Designing an antibody Fv against ZapC

The target was the cell division protein ZapC from Idiomarina loihiensis.

Target sequence (residues written without a prefix): MESESHWLWLFNTESGKLSVKLSDTDVFDTPYKPSQLVNIHFNEQMMDIEDATTFQIVSETLEAYPADKMPCAPQNAALNATAWCRFGRPQMPQSWHFQKSDISEWPLERRLCELNSGFDQGLFLILDTDDEFATCLLLSEGMQLSAIKSLRQYHVIKVTLNRLLPATVDLALSAQSNWGQQLA

Starting Fv (heavy chain H: and light chain L:, each numbered sequentially): VH: QVQLVQSGAEVKKPGASVKLSCKASGYTFTEYYINWVRQAPGKGLEWIARIYPGSGSTYYNEKFKGRATLTADKSTSTAYMQLSSLRSEDTAVYFCARDTPAYFLKGYFDYWGQGTTVTVSS VL: DIVMTQSPSSLSASVGDRVTITCKASQGISSYVAWYQQKPGKAPKALIYSASTLQSGVPDRFTGSGSGTDFTLTISSLQPEDFADYFCQQHNSYPLTFGGGTKVEIK

The two are predicted to dock like this:
């Protein structure tokens, strides 16, 4: 997918909608409200090389998983991840929604995680971590956080590392790899 | 313009310690990781460790854990690496390098210091 | 630890030649690969990140490609200033690891 040469950021001040113009006829709408965004004072703005790189590497990371194990289209997740990396408002941690784990370190190669609210367990893409916190984008179609609050797909939450769980899809792929090696 | 300026050459005996410095300028020191990499004569590059000066958080290659200690001084924008119990195989040029802040680019070094030669001999 | 196997270890070329350097990772690393140039007595200089993205200020005769385990750095028309050592580096996982290097010499 060629994104970097002719994709545009669009911001409609009346509707408050952040979108990507993919072609003359294709527009991708992000789900983010203006209150969640920064640096949105434009009508049209070209995607830069960093945006295109983020889109590419997130797409490739997610496409490495079997399609039937993923709750979303990799391209949609990558577009929203790119949008959040560029325009997302810095998040305050909201770890209290999630059950603690035994994790004190998170391997750099694990770009997916799961979080457990006690009501639901969702699959997330990690957008950033600084050894204390992780900024996570929901890949699952929705996730109940409490009796009265839920997180919608592609929305972002920040948590301490001791809330992260290994993603089930990563555990399943590791088990398949070990099984294949033992058959020799 | 981004610069990483390192301390001068060191000659040490086996068993000693060395503390190297890396002074950053031209960017916000607390917002980027500083990594340490070494290159023995005629050899490739070997990653030692990194520090996030904003929080002081560190991560070490297991090969150097227990011998290497990374610190940072925010007031002088200077990162430090102390390496203890030096051996002859620690003879190398030691570089500091800046990591980019984006998660998907972590571990990529966009700017490097000029290097500090450490020679360990009896 | 992810082993980066770089080849060739050295090559001789003339100005104007097309030069290709390869790196193979011991396991899949997606596009988490960087390339560096190092001249004698100098620090490495960043060329390419994310396998194919050119660092600012690097001439477009440098091209990176590959994904998964096999990666290539290409110099489309070698210039006098390109005679140097080249290293690949994976940034998929800790510990960060480098290829053994490729010395590009004038023929």

All structures and binding effects described here were computed rather than measured.

Trial 1 put histidine in place of H:Arg50, which formed a salt bridge with target Asp131, and tyrosine in place of L:Ser93, which lay against Glu109. Predicted binding was far weaker than for the starting design, which remained the reference, the best design so far. The variant could not be placed reliably. A short, mostly neutral histidine may have forfeited the salt bridge, but neither mutation was tested alone.

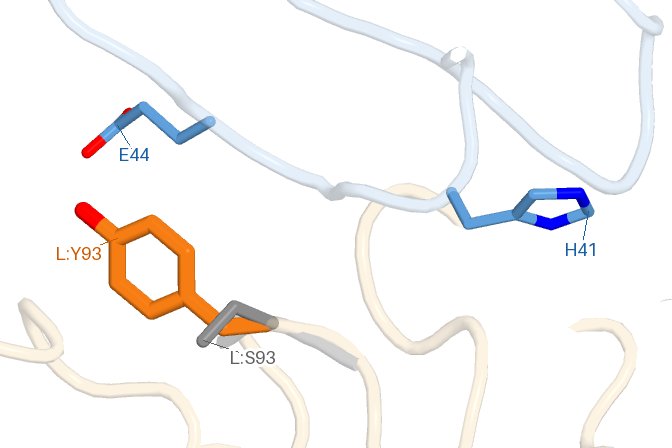
Tyrosine (new, orange) in place of L:Ser93 (old, gray), with target His41 and Glu44 (blue) and the old binder overlaid on the new pose. Dashes in these pictures mark polar contacts in a single prediction; the discussion ignores those that don't recur across predictions.

Trial 2 introduced arginine in place of H:Glu31, glutamine in place of H:Lys65 and tryptophan in place of H:Phe104. Only the phenylalanine, in CDR-H3, had steady contacts, with Ile57, Val58, Arg111, Leu125 and Leu127. The variant ranked far lower. It sat differently on ZapC, with the tryptophan against Glu4, Ser5, Ala52 and Phe55, and H:Arg31 touching Ile57 and hydrogen bonding to Thr54. Leaving the largely hydrophobic patch was probably costly, whichever mutation caused the move.

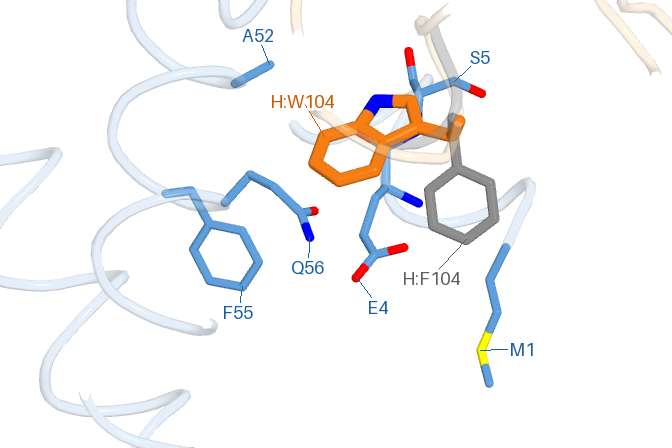
Tryptophan in place of H:Phe104, with target Glu4, Ser5, Ala52 and Phe55 and the old binder overlaid on the new pose.

Trial 3 paired tryptophan in place of H:Phe104, on that same patch, with phenylalanine in place of H:Leu105, which had no steady partner. It came out far behind in the prediction. No dependable pose emerged, so crowding between adjacent aromatic rings is only a possible explanation.

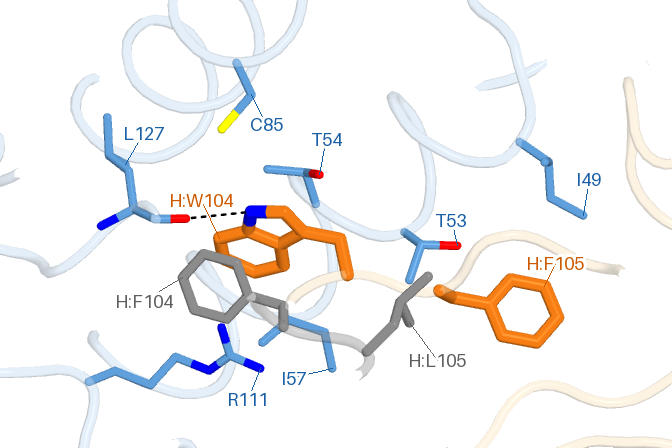
Tryptophan in place of H:Phe104 and phenylalanine in place of H:Leu105, with target Ile49, Thr53, Ile57 and Leu127.

Trial 4 combined tryptophan in place of H:Phe104 with leucine in place of H:Thr100, a CDR-H3 residue without lasting contacts. This pair outperformed the start in silico and became the reference. Tryptophan kept the phenylalanine's partners and leucine gained none, while the H:Arg50 salt bridge and hydrogen bonds to Leu108 and Arg111 disappeared. The larger ring may have filled the hydrophobic patch better, though trials 2 and 3 suggest that any benefit depended on the accompanying mutations.

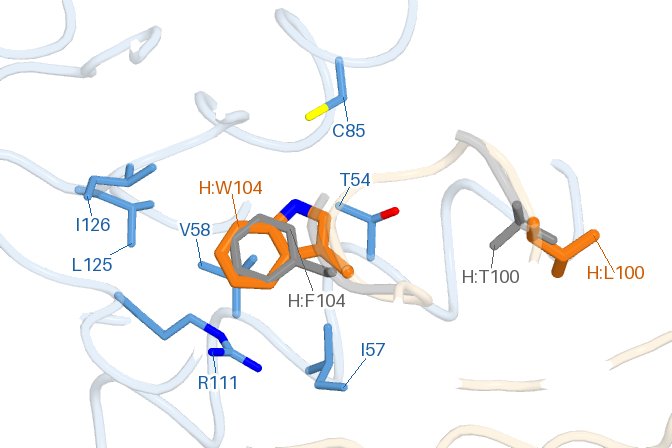
Tryptophan in place of H:Phe104 and leucine in place of H:Thr100, with target Ile57, Val58, Arg111 and Leu125.

Trial 5 put threonine in place of H:Leu100 and alanine in place of H:Gly107, neither of which steadily touched ZapC. The pair was predicted to be harmful. Threonine grazed Glu50, alanine grazed Leu108, and H:Trp104 and H:Leu105 gained contacts, while L:Tyr32 lost its hydrogen bond to Thr61. These contacts did not readily explain the decline.

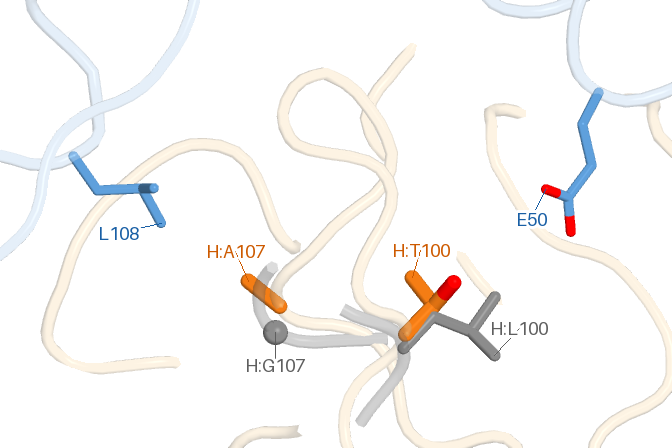
Alanine in place of H:Gly107 and threonine in place of H:Leu100, with target Glu50 and Leu108.

Trial 6 again used threonine in place of H:Leu100, with lysine in place of L:Ser30 and tyrosine in place of L:Asn92. The serine had brushed Glu60 and Thr61, and the asparagine's backbone had hydrogen bonded to Arg111. Predicted binding was much weaker, and the pose was too uncertain to show why.

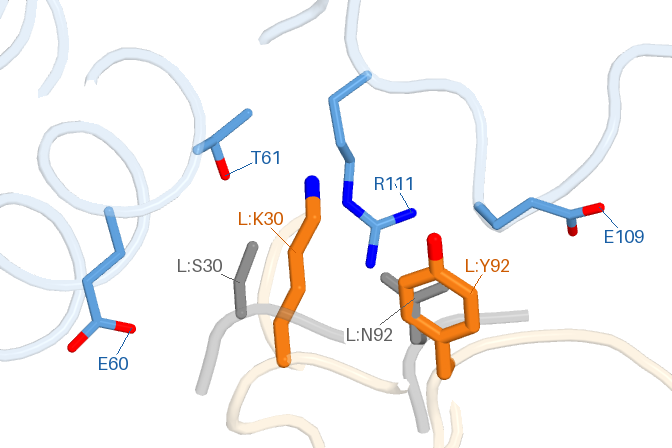
Tyrosine in place of L:Asn92 and lysine in place of L:Ser30, with target Glu60, Thr61, Glu109 and Arg111.

Trial 7 changed residues without steady contacts: glutamine in place of framework H:Lys65, glycine in place of H:Asp99 and arginine in place of H:Leu100. It underperformed in silico, although the arginine formed a salt bridge with Glu50. The mutations at the base of CDR-H3 may have unsettled the loop.

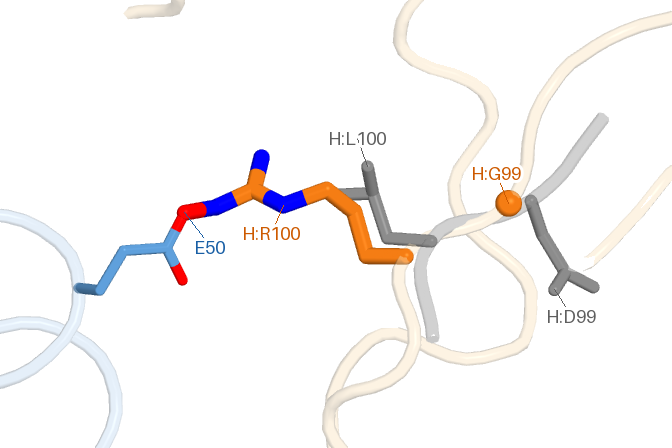
Arginine in place of H:Leu100 and glycine in place of H:Asp99, with target Glu50.

Trial 8 altered CDR-H2, with arginine in place of H:Ser55, which skimmed Asp131, and tyrosine in place of H:Ser57, which rested against it. The variant ranked slightly higher and became the reference. Arginine formed a salt bridge with Glu132, and tyrosine lay along Asp130, Asp131 and Glu132, hydrogen bonding to the glutamate. Elsewhere, the H:Arg50 salt bridge returned and H:Trp104 bonded to the Ile126 backbone, while hydrogen bonds to Thr61, Arg111 and Thr129 were lost. Longer side chains offering positive charge or a hydrogen bond donor plausibly suited this acidic loop.

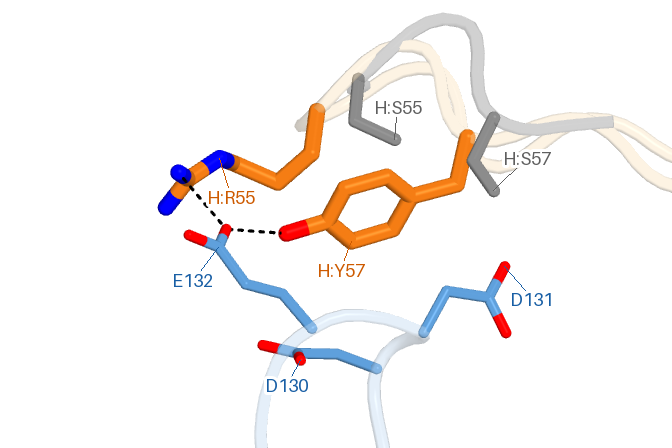
Tyrosine in place of H:Ser57 and arginine in place of H:Ser55, with target Asp130, Asp131 and Glu132.

Trial 9 put serine in place of both H:Arg55 and H:Tyr57, the partners of Glu132, and arginine in place of H:Leu100, which now grazed Glu50. It came out behind in the prediction. Both serines hydrogen bonded to Asp131 and the arginine paired with Glu50, but this apparently did not repay the loss of the Glu132 contacts and the tryptophan's bond to Ile126.

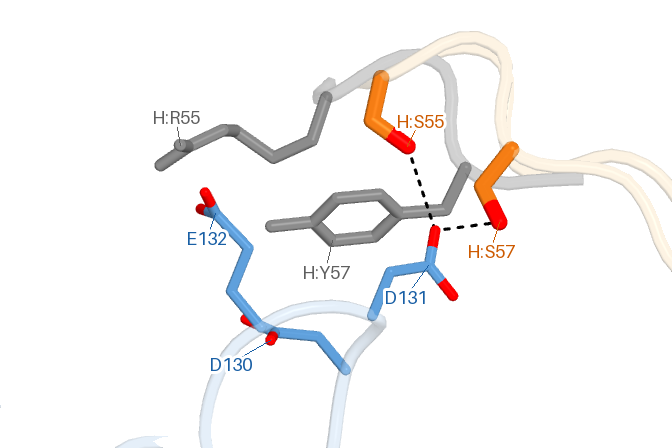
Serine in place of both H:Tyr57 and H:Arg55, with target Asp130, Asp131 and Glu132.

Trial 10 placed serine in place of H:Tyr57, which covered the acidic loop, and threonine in place of H:Leu100, beside Glu50. The design ranked far lower and had no well-defined pose. Losing the tyrosine's broad contact was a plausible cause, though its effect was not isolated.

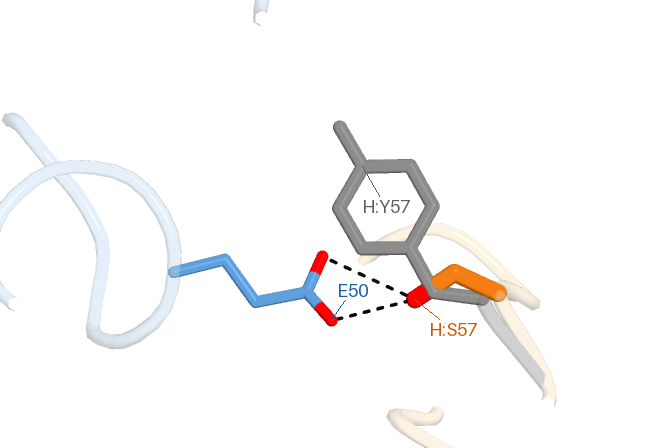
Serine in place of H:Tyr57, with target Glu50 and the old binder overlaid on the new pose.

Trial 11 made a single mutation, threonine in place of H:Tyr59, a CDR-H2 residue in marginal contact with Glu105. It was predicted to be very harmful, and the Fv could not be positioned with confidence. So slight a contact hardly explained the result; the ring may instead have supported the neighbouring binding loops.

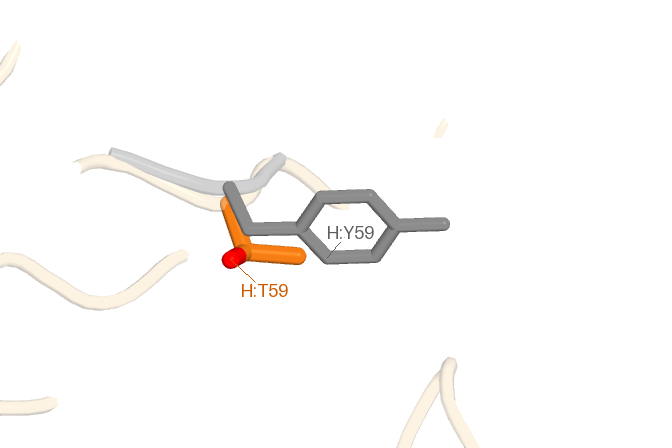
Threonine in place of H:Tyr59, with the old binder overlaid on the new pose and no target residue near enough to draw.

Trial 12 brought lysine in place of H:Tyr52, threonine in place of H:Leu100, arginine in place of H:Ala102, tryptophan in place of H:Tyr108 and tyrosine in place of L:Leu96. Apart from H:Leu100 brushing Glu50, none had engaged ZapC. Predicted binding was stronger, and all were carried into the new reference. H:Arg102 formed salt bridges with Glu50 and Asp51, L:Tyr96 in CDR-L3 met Leu108, and the H:Thr58 backbone bonded to Asp131. Charge pairing on the acidic helix and extra cover for Leu108 probably contributed, though no single mutation could be credited. Leucine at H:100 was evidently dispensable here.

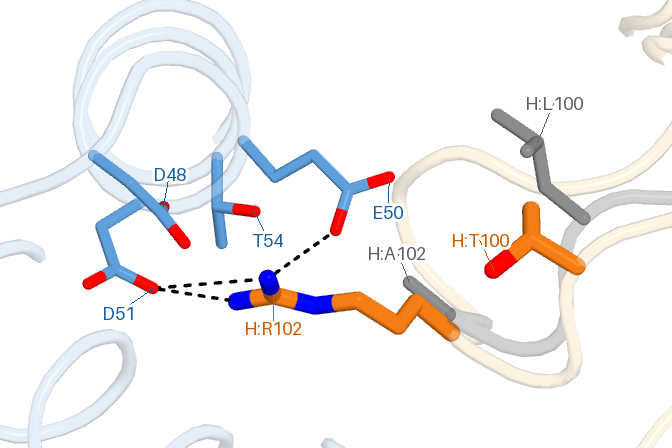
Arginine in place of H:Ala102 and threonine in place of H:Leu100, with target Asp48, Glu50, Asp51 and Thr54.

Trial 13 put threonine in place of H:Tyr33, tyrosine in place of H:Arg102, glutamine in place of H:Tyr103 and methionine in place of H:Trp104. H:Tyr33 had only skimmed Thr129, but H:Arg102 had held the acidic helix, H:Tyr103 had contacted Leu108, Arg111 and Ile126 through Thr129, and H:Trp104 had covered the hydrophobic patch. The variant underperformed badly in silico. Position H:102 kept its partners without the salt bridges, glutamine touched only Cys85 and Asp128, and methionine only Thr54 and Leu127. New salt bridges from H:Lys52 and H:Lys106 seemingly could not offset the thinner central contacts.

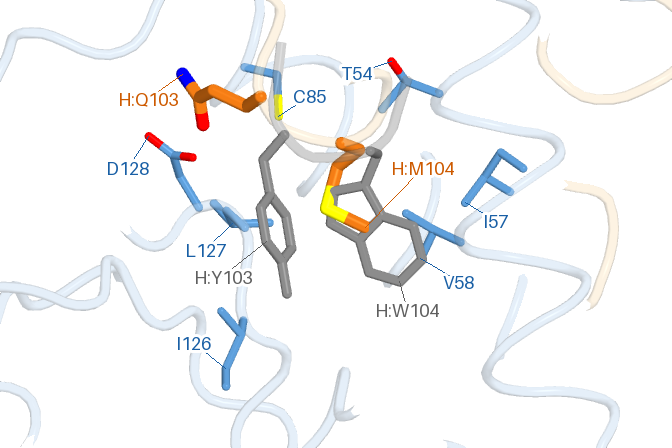
Methionine in place of H:Trp104 and glutamine in place of H:Tyr103, with target Thr54, Cys85, Leu127 and Asp128.

Trial 14 introduced serine in place of H:Gly54, glutamine in place of both H:Lys65 and L:Lys24, arginine in place of H:Lys106 and tyrosine in place of L:Gln55. Only H:Lys106 had reached ZapC, lightly, at Leu108 and Thr129. The set came out slightly ahead in the prediction and became the reference. H:Arg106 formed a salt bridge with Asp128 and a hydrogen bond to the Thr129 backbone, while the other new residues made no steady contact. Arginine's ability to engage an acid and a carbonyl together may have helped, perhaps tempered by contacts lost elsewhere with Arg111, Asp130 and Asp131.

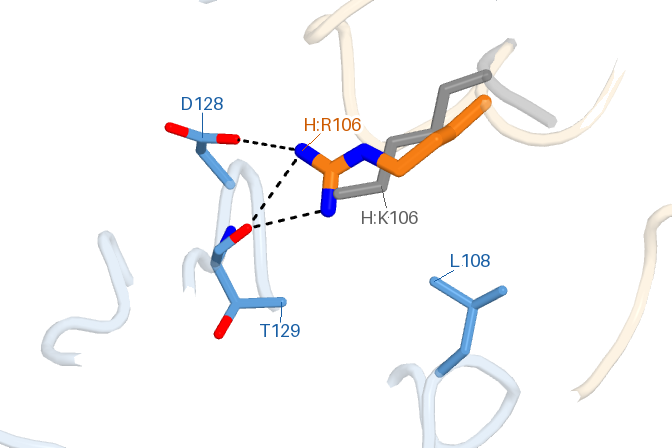
Arginine in place of H:Lys106, with target Leu108, Asp128 and Thr129.

Trial 15 put phenylalanine in place of H:Arg102, the partner of Glu50 and Asp51, and leucine in place of H:Tyr103, which lay along Ile126 through Thr129 and bonded to the Leu108 and Arg110 backbones. The pair was predicted to be roughly harmless, and the reference stayed as it was. Phenylalanine found no steady partner, while leucine kept contact with Arg111, Ile126, Leu127 and Asp128. Hydrophobic packing at H:103 may have mattered more than the hydroxyl, but the contacts did not explain why losing the salt bridges cost so little.

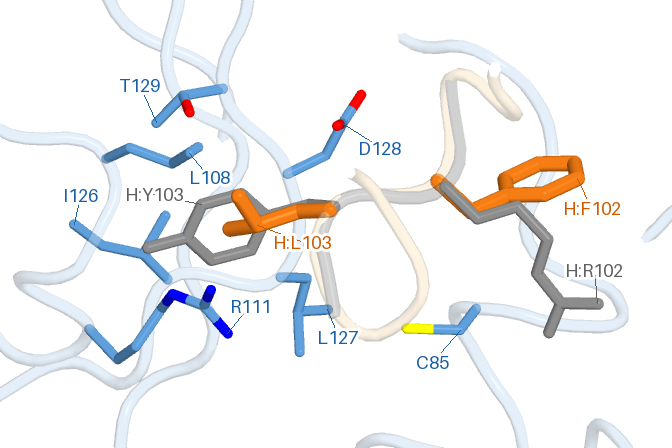
Leucine in place of H:Tyr103 and phenylalanine in place of H:Arg102, with target Leu108, Arg111, Ile126, Leu127 and Asp128.

The best design overall came from trial 14 and ranked far higher than the start, with a confidently predicted interface. It accumulated the mutations of trials 4, 8, 12 and 14, in the course of which H:100 returned to threonine.

Final Fv: VH: QVQLVQSGAEVKKPGASVKLSCKASGYTFTEYYINWVRQAPGKGLEWIARIKPSRGYTYYNEKFQGRATLTADKSTSTAYMQLSSLRSEDTAVYFCARDTPRYWLRGWFDYWGQGTTVTVSS VL: DIVMTQSPSSLSASVGDRVTITCQASQGISSYVAWYQQKPGKAPKALIYSASTLYSGVPDRFTGSGSGTDFTLTISSLQPEDFADYFCQQHNSYPYTFGGGTKVEIK

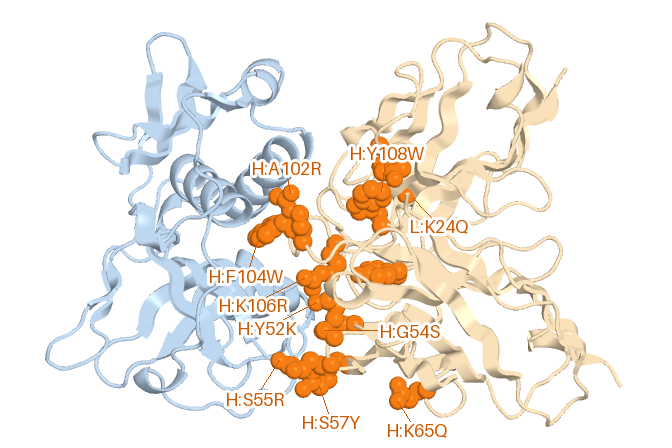
The final complex, with ZapC pale blue, the Fv pale orange and side chains that differ from the start as orange spheres.

The predictions favored a hydrophobic CDR-H3 tip surrounded by positive charge. At the centre, they preferred a large aromatic at H:104 against Ile57, Val58, Leu125 and Leu127, and tyrosine at H:103, where leucine was also tolerated. Around it, they favored arginines facing ZapC's acids: H:50 at Asp131, H:55 at Glu132, H:106 at Asp128 and, less essentially, H:102 at Glu50 and Asp51. Tyrosines completed the surface, with H:57 on the acidic loop, L:32 on Ile57 and Arg111, and L:94 and L:96 on Leu108. Because the gains came in combinations, these individual roles remain inferences.

The predictions disfavored threonine at H:59, and combinations that shrank H:57 to serine, put histidine at H:50, stripped both rings from H:103 and H:104, or set phenylalanine at H:105 beside the tryptophan. Both designs with arginine at H:100 also ranked lower, so an added salt bridge was no guarantee of stronger predicted binding.